Antibody side chains at the surface of a Ruegeria excisionase-family DNA binding domain

This site asks a binder to satisfy several kinds of chemistry at once. The target, an excisionase-family DNA binding domain from Ruegeria, presents positive charges and small hydroxyl groups beside tryptophan, proline and valine, so an antibody Fv must cover nonpolar surface without stranding polar groups. All structures and outcomes here are computed predictions, not measurements.

Target: MSAPIPTPNQSSDLSVKETCRELQVSPSTVWRWLGSGELSGYKTGRVTRIDRASIDAFKARNRIQPSEASDAA

Starting Fv: VH: QVQLVQSGAEVRKPGASTKVSCKASGYTFTDSVIHWVRQAPGQGLEWMGIIFPKTGKTTYAQKLQGRVTMTRDTSTSTVYMELSSLRSEDTAVYYCAREQHDPRRGDTSLAYWGQGTLVTVSS VL: QSVLTQPSSVSGTPGQRVTISCSGSSSNIDLDDMNWYQQLPGTAPKLLIYGNDKRASGVPDRFSGSKSGTSASLAISGLQSEDEADYYCAADIYDSPSYVFGGGTKLTVL

A model of the two together, with the target as the first chain:
Amino acid sequence: MSAPIPTPNQSSDLSVKETCRELQVSPSTVWRWLGSGELSGYKTGRVTRIDRASIDAFKARNRIQPSEASDAA
Amino acid sequence: QVQLVQSGAEVRKPGASTKVSCKASGYTFTDSVIHWVRQAPGQGLEWMGIIFPKTGKTTYAQKLQGRVTMTRDTSTSTVYMELSSLRSEDTAVYYCAREQHDPRRGDTSLAYWGQGTLVTVSS
Amino acid sequence: QSVLTQPSSVSGTPGQRVTISCSGSSSNIDLDDMNWYQQLPGTAPKLLIYGNDKRASGVPDRFSGSKSGTSASLAISGLQSEDEADYYCAADIYDSPSYVFGGGTKLTVL
């Protein structure tokens, strides 16, 4: 069961490079997450855009919880 | 330990196809991506493409688009690279390589390499 | 054609420090995560450096990487005869899940 696919929005959706900057990861990581479905996006011609909603959802499910931070320490 | 074991050397005629296998072991096959890299005699490394074993999605070097096909079989933990319409300039050692796993950061650096497969194209 | 430019050859004598440069031709190349590979004759390439400056497992600390502006460098201090090899830089591309190698540098230990 997955969240609804968001409607493309060029003003808030990110390029791969912008996504790397916001999440502080390499382009290889972003492409891996697109391939695994952890991030989602679409193509406009040859350009790949990452859904803002998918970036926000990614951040939400990967937030550090107090119990996780304690266990990881 | 991570191992990538490739199929043996091949000799092909121009116009034929070759299919090289790369069997992975020592890790969960679908957790990492596999690249193919070739090297013609006396030449540098040339990236050919990438396959995501979980989904089977591929991206190929533009130069090889239309002649290369990469596939995988998750039941045998094996990836395949097939190159068609062979020419003499396709004579090379073909490598499969796996990205390094970094649990704190998804890094794509190629830490694990197969032993290489020499494909010779001669008439 | 390669979009990462390396010198075709460098040389040094045992004990010296040598550097190998690698520069990118476009903003589409991720120069912040440069990788370096060593290839000894007749063998598969070996990862030396990833993320510009992190050594791969088992790589001696006399190998180091750095970045300055649009250029990356591999440095080998205390040069030894077994360091004679080909060296490749490599980087990811932003606009596709593609990877690019530099043309390679032959290091000769005199």

Numbering is sequential along each chain. Binder residues are marked heavy or light, and unmarked residues belong to the target.

The first mutant is heavy F52L + light D95T. Heavy F52 lies against W31 and R32, while light D95 grazes W31. The pair is predicted to weaken binding. No reliable pose emerges. Leucine lacks the flat ring that suits tryptophan and arginine, which may matter, but the substitutions cannot be separated.

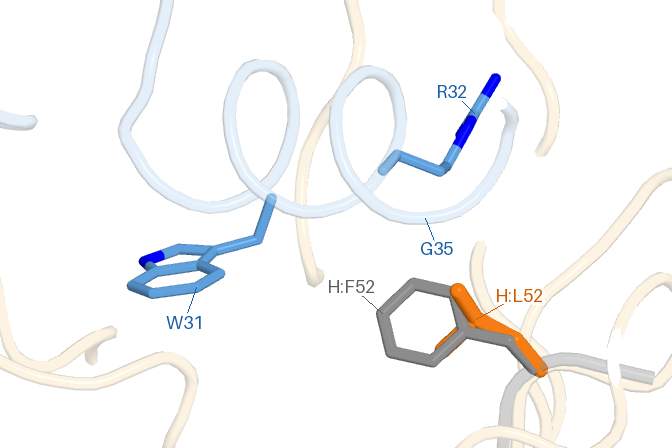
Heavy F52L overlaid on the earlier pose near W31, R32 and G35, with the old side chain gray, the new one orange and target residues blue. Only one of the repeated predictions is pictured each time, with dashes for its possible hydrogen bonds; the discussion ignores those that don't recur across predictions.

Light D92R + light P97E replaces an aspartate at the edge of P27 and S28 and a proline resting on W31. This is probably a worse binder. Its placement is uncertain, though reversing one charge and putting another beside the tryptophan could both be costly.

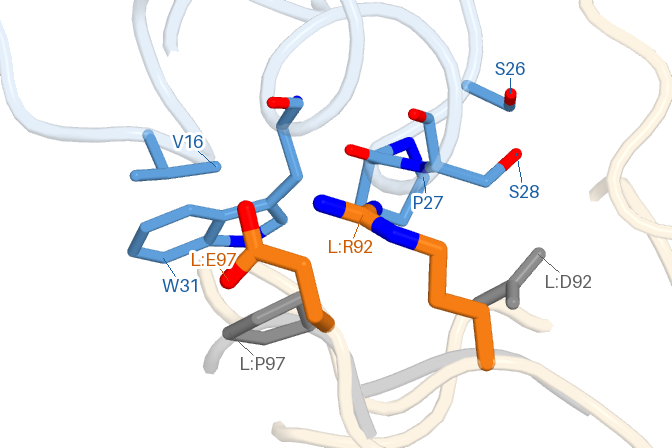
Light D92R + light P97E overlaid on the earlier pose near P27, S28 and W31.

Light D33L + light D95R + light P97V changes aspartates that skim S26 and W31, respectively, and the proline on W31. Introduced into the running best, they produce a large predicted loss in binding. The complex is not confidently modelled. One possible cause is a less negative light chain facing a basic site.

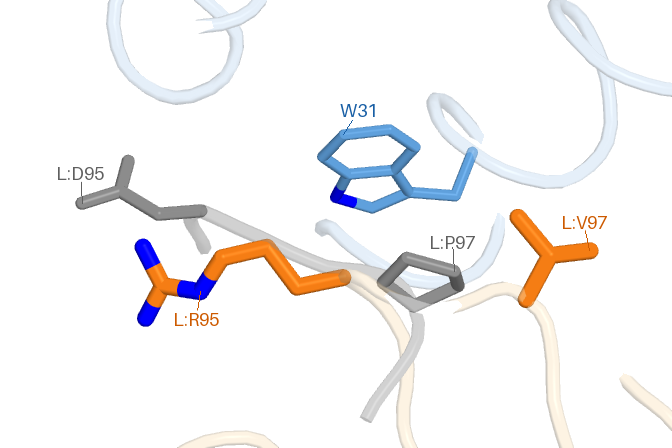
Light P97V and light D95R beside W31.

Heavy D107I + light D95Y exchanges aspartates that only brush T29 and W31, respectively. Binding is expected to weaken. With no dependable pose, the cause stays open, but larger, more hydrophobic residues do not automatically improve a marginal contact.

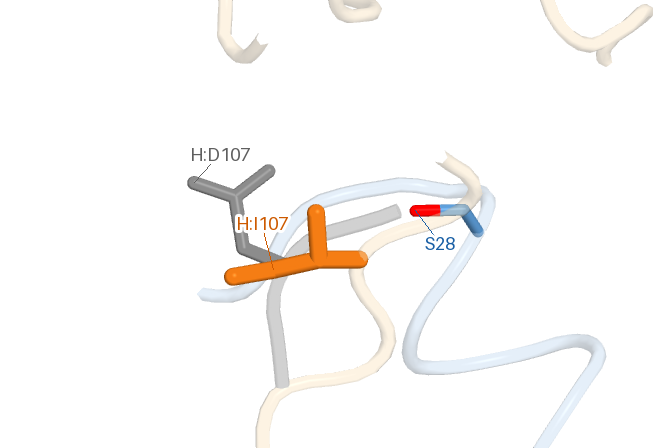
Heavy D107I beside S28.

In heavy G106E + light Y94S, the glycine's backbone bonds to T29, and the tyrosine covers K17, C20 and P27 while its backbone bonds to W31. The model suggests a poorer binder. It cannot place the mutant securely. Serine would leave much of that patch bare, and glutamate may restrict a loop that relies on glycine.

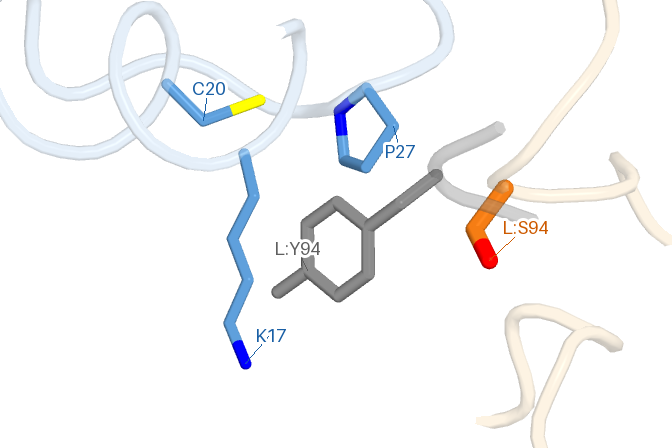
Light Y94S beside K17, C20 and P27.

Light S27R + light P97A alters a serine whose backbone bonds to K17 and the proline against W31. Together they lower predicted binding. The pose is unresolved; arginine might repel K17, and alanine offers the tryptophan less surface.

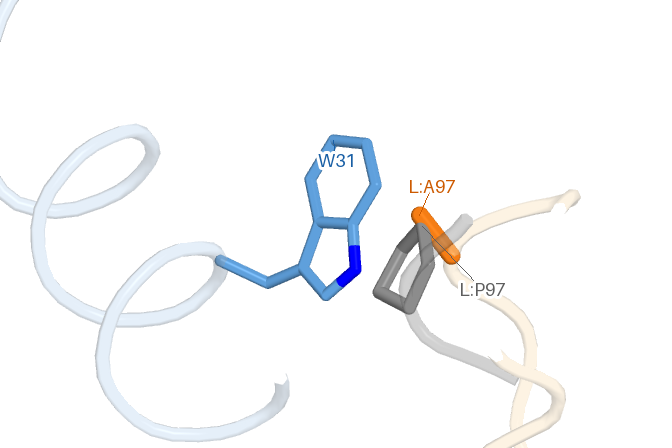
Light P97A beside W31.

Heavy F52Y adds a hydroxyl to the ring that contacts W31 and R32. It is predicted to strengthen binding and becomes the running best. The tyrosine keeps R32 but no longer packs against W31. A more polar ring may suit the arginine, although no new contact accounts for the gain.

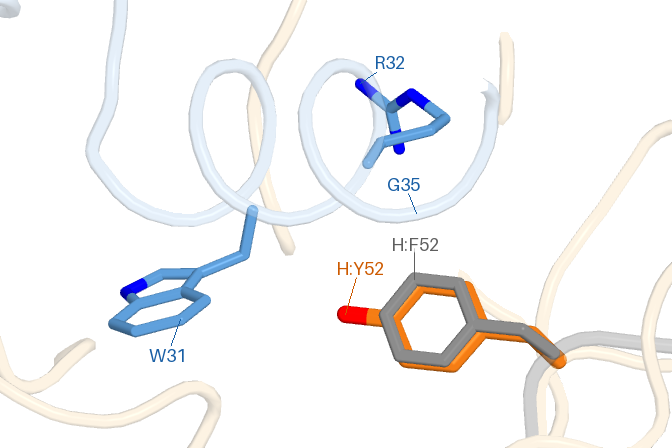
Heavy F52Y beside W31, R32 and G35.

Light I93N replaces an isoleucine on the fringe of P27 and W31. The result is probably a worse binder. The new residue's backbone bonds to W31 and light D92 settles against S28, but the backbone bonds from light Y94 to W31 and heavy G106 to T29 disappear. A polar residue here seems to rearrange the loop at a net cost.

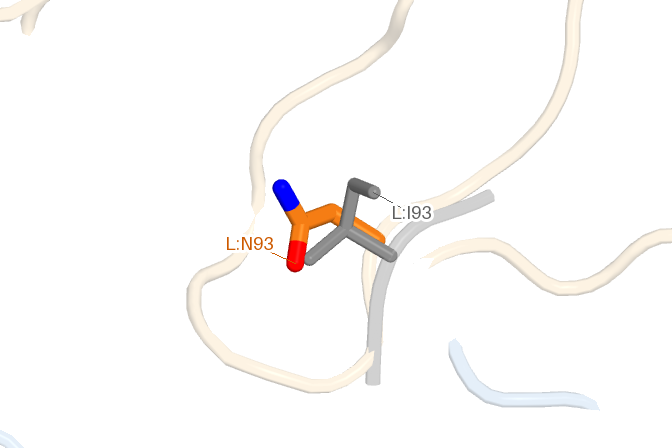
Light I93N, with no target residue close enough to draw.

Heavy A111G + light D33E + light I93L changes an alanine with no lasting target contact, the aspartate near S26 and the same isoleucine. The set produces a predicted gain in binding and is carried forward. The new residues touch the target as little as the old ones, and light S96 loses its backbone bond to W31. The contacts do not explain the improvement, and no single substitution can be credited.

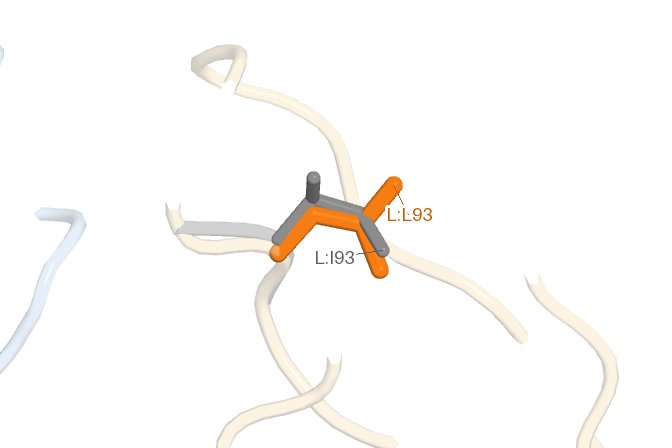
Light I93L, with no target residue within drawing range.

Heavy E99Q + light D95I + light P97K replaces the glutamate salt-bridged to R32 and the aspartate and proline beside W31. Predicted binding falls sharply. No convincing pose remains. Removing acids and adding lysine plausibly works against the target's positive charge.

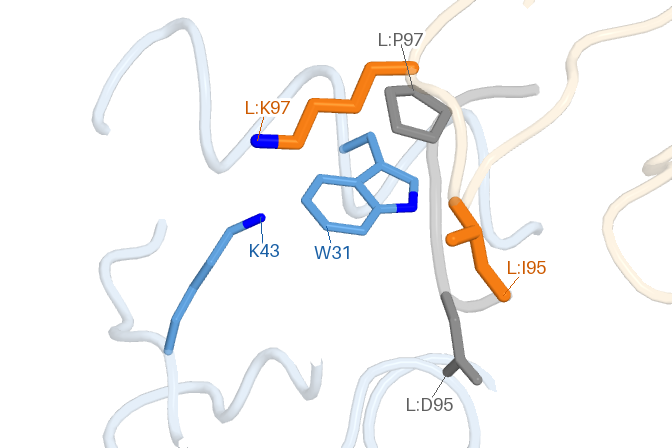
Light P97K and light D95I near W31 and K43.

Light S27Q lengthens the serine whose backbone bonds to K17. This is probably a much worse binder. Its pose is uncertain. Glutamine retains the backbone groups, so the likelier problem is fitting a long side chain here, consistent with the earlier loss involving arginine.

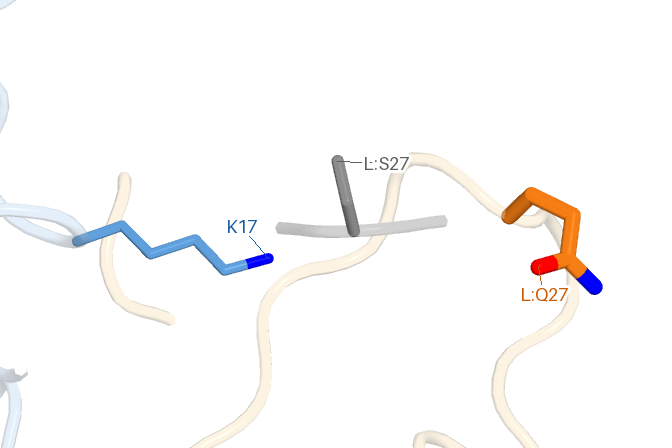
Light S27Q overlaid on the earlier pose near K17.

Heavy H101F + light I29D changes residues that have no steady contact with the target. The pair produces a computed gain in binding and joins the running best. Light D29 forms a salt bridge with K17, heavy F101 stays out of contact, and the pose shifts. Heavy K57 now meets G35, heavy R105 bonds to the V25 backbone, and heavy E99 trades its R32 salt bridge for a hydrogen bond to S28. Backbone bonds from heavy P103 to R32 and heavy G106 to S26 are lost. The new charge pair is an appealing explanation, but neither substitution is tested alone.

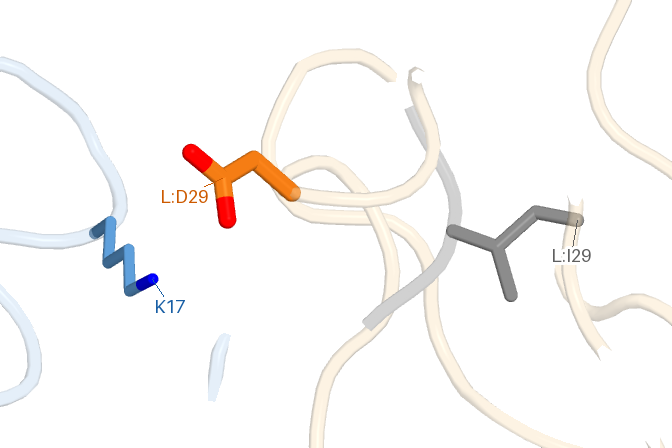
Light I29D beside K17, with the old binder overlaid on the new pose.

Heavy D107L + light D92S acts on this new arrangement, where heavy D107 bonds through its backbone to S26 and light D92 presses against P27. Binding is predicted to weaken greatly. The model finds no trustworthy pose. Losing these acids may disturb both loops around the start of the target helix.

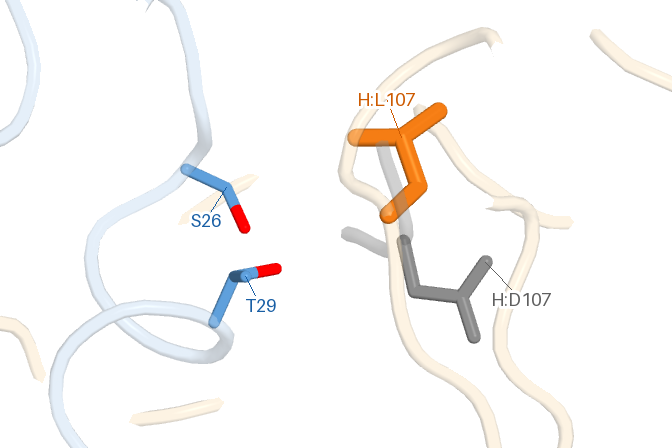
Heavy D107L beside S26 and T29.

Heavy E99D shortens the glutamate that bonds to S28. It is probably a far poorer binder. The pose cannot be assigned with confidence. Since the charge is unchanged, reach or geometry appears to matter.

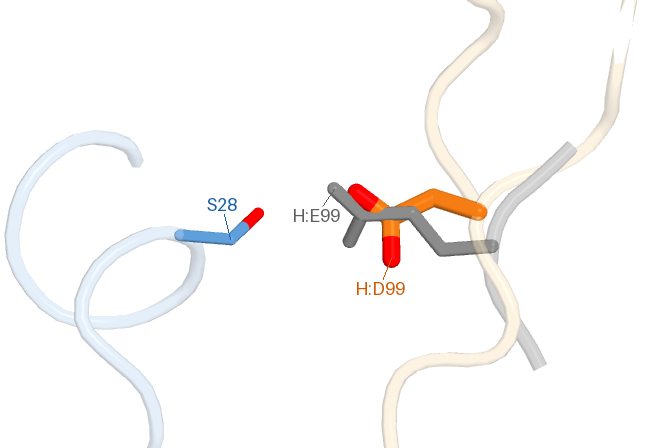
Heavy E99D overlaid on the earlier pose near S28.

Light Y99W enlarges a tyrosine that makes no persistent target contact. It produces a large predicted loss in binding. The tryptophan grazes S28, heavy V33 meets R32, heavy Y52 meets W31, and light D92 bonds to the S28 backbone, while light Y94 leaves V16. The bulkier ring may push the interface out of register, so added contacts need not mean a better fit.

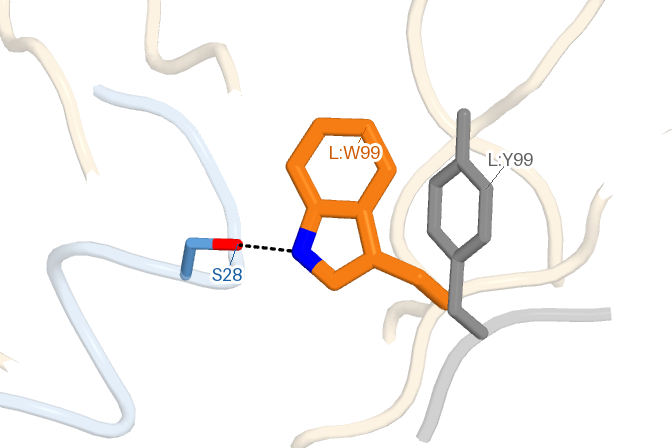
Light Y99W beside S28.

Heavy E99D + light D53N again shortens the partner of S28 and neutralizes an aspartate with no steady target contact. Modelled binding is much weaker. There is again no reliable pose, and heavy E99D alone is enough to account for a loss this large.

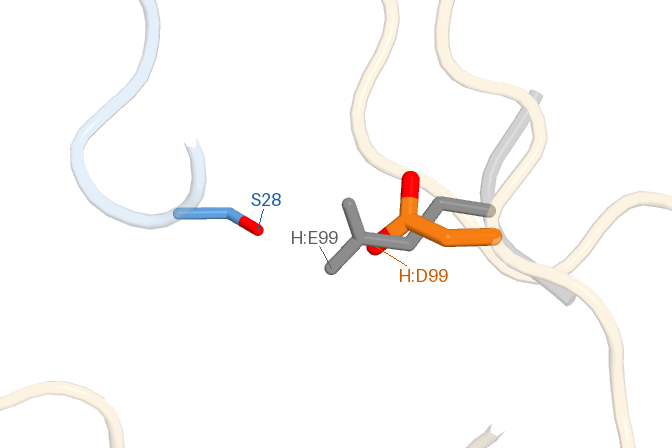
Heavy E99D from this pair, overlaid on the earlier pose near S28.

Heavy D107L + light D95S + light Y99W changes the aspartate whose backbone bonds to S26, the aspartate now bonded to the T48 backbone, and the noncontacting tyrosine. This is probably a worse binder. The new residues merely skim S26, W31 and S28, respectively. As the pose shifts, heavy V33 reaches R32 and heavy Y52 packs on W31 and bonds to its backbone, but the bonds from heavy K57 to G35, heavy E99 to S28 and heavy R105 to V25 vanish. The new packing apparently fails to repay the lost polar contacts.

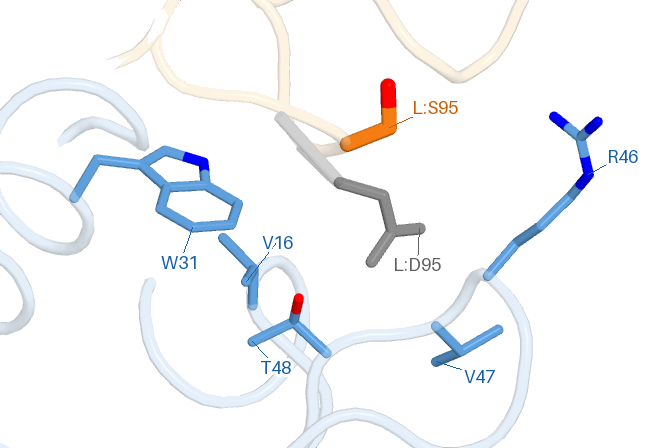
Light D95S near V16, W31, R46, V47 and T48.

Heavy R105I + light S96I replaces an arginine that lies against V25 and bonds to the V25 and S26 backbones, along with a serine grazing W31. The pair produces a steep predicted loss in binding. No secure pose results. Isoleucine cannot donate arginine's side-chain hydrogen bonds, a plausible cause that this pair does not isolate.

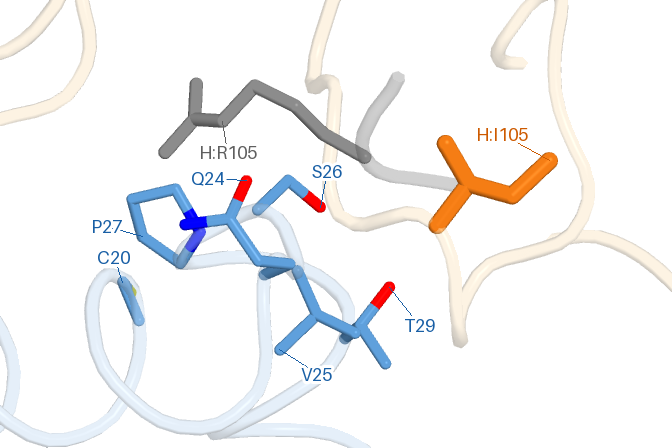
Heavy R105I overlaid on the earlier pose near Q24, V25, S26 and P27.

The best design overall carries heavy F52Y + heavy H101F + heavy A111G + light I29D + light D33E + light I93L. It is predicted to bind far better than the start, with moderate confidence in its interface.

Final Fv: VH: QVQLVQSGAEVRKPGASTKVSCKASGYTFTDSVIHWVRQAPGQGLEWMGIIYPKTGKTTYAQKLQGRVTMTRDTSTSTVYMELSSLRSEDTAVYYCAREQFDPRRGDTSLGYWGQGTLVTVSS VL: QSVLTQPSSVSGTPGQRVTISCSGSSSNDDLDEMNWYQQLPGTAPKLLIYGNDKRASGVPDRFSGSKSGTSASLAISGLQSEDEADYYCAADLYDSPSYVFGGGTKLTVL

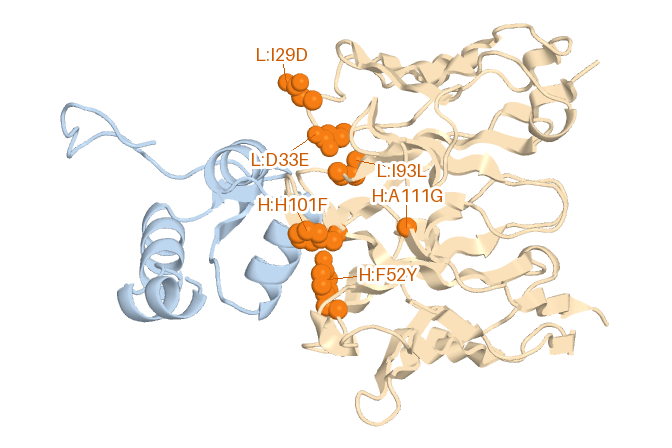
The final complex, with the target pale blue, the binder pale orange and changed side chains as orange spheres.

The predictions favor nonpolar cover surrounded by well-placed polar groups. Light Y94 spreads its ring over V16, K17, C20 and P27, light P97 covers W31, and tyrosine at heavy 52 suits R32. Around them, the favored design has an acid at light 29 for K17, a full-length glutamate at heavy 99 for S28, and aspartates at light 32 and light 92 against P27. Heavy R105, heavy K57 and light D95 bond to the target backbone at V25, G35 and T48, respectively, and the backbone of heavy D107 holds S26. Much of this support comes from modelled contacts and combined substitutions.

The clearest warnings come from single substitutions: the predictions disfavor glutamine at light 27, asparagine at light 93, aspartate at heavy 99 and tryptophan at light 99. Less directly, they argue against replacing light P97, or exchanging the interface's aspartates for hydrophobic or positive residues.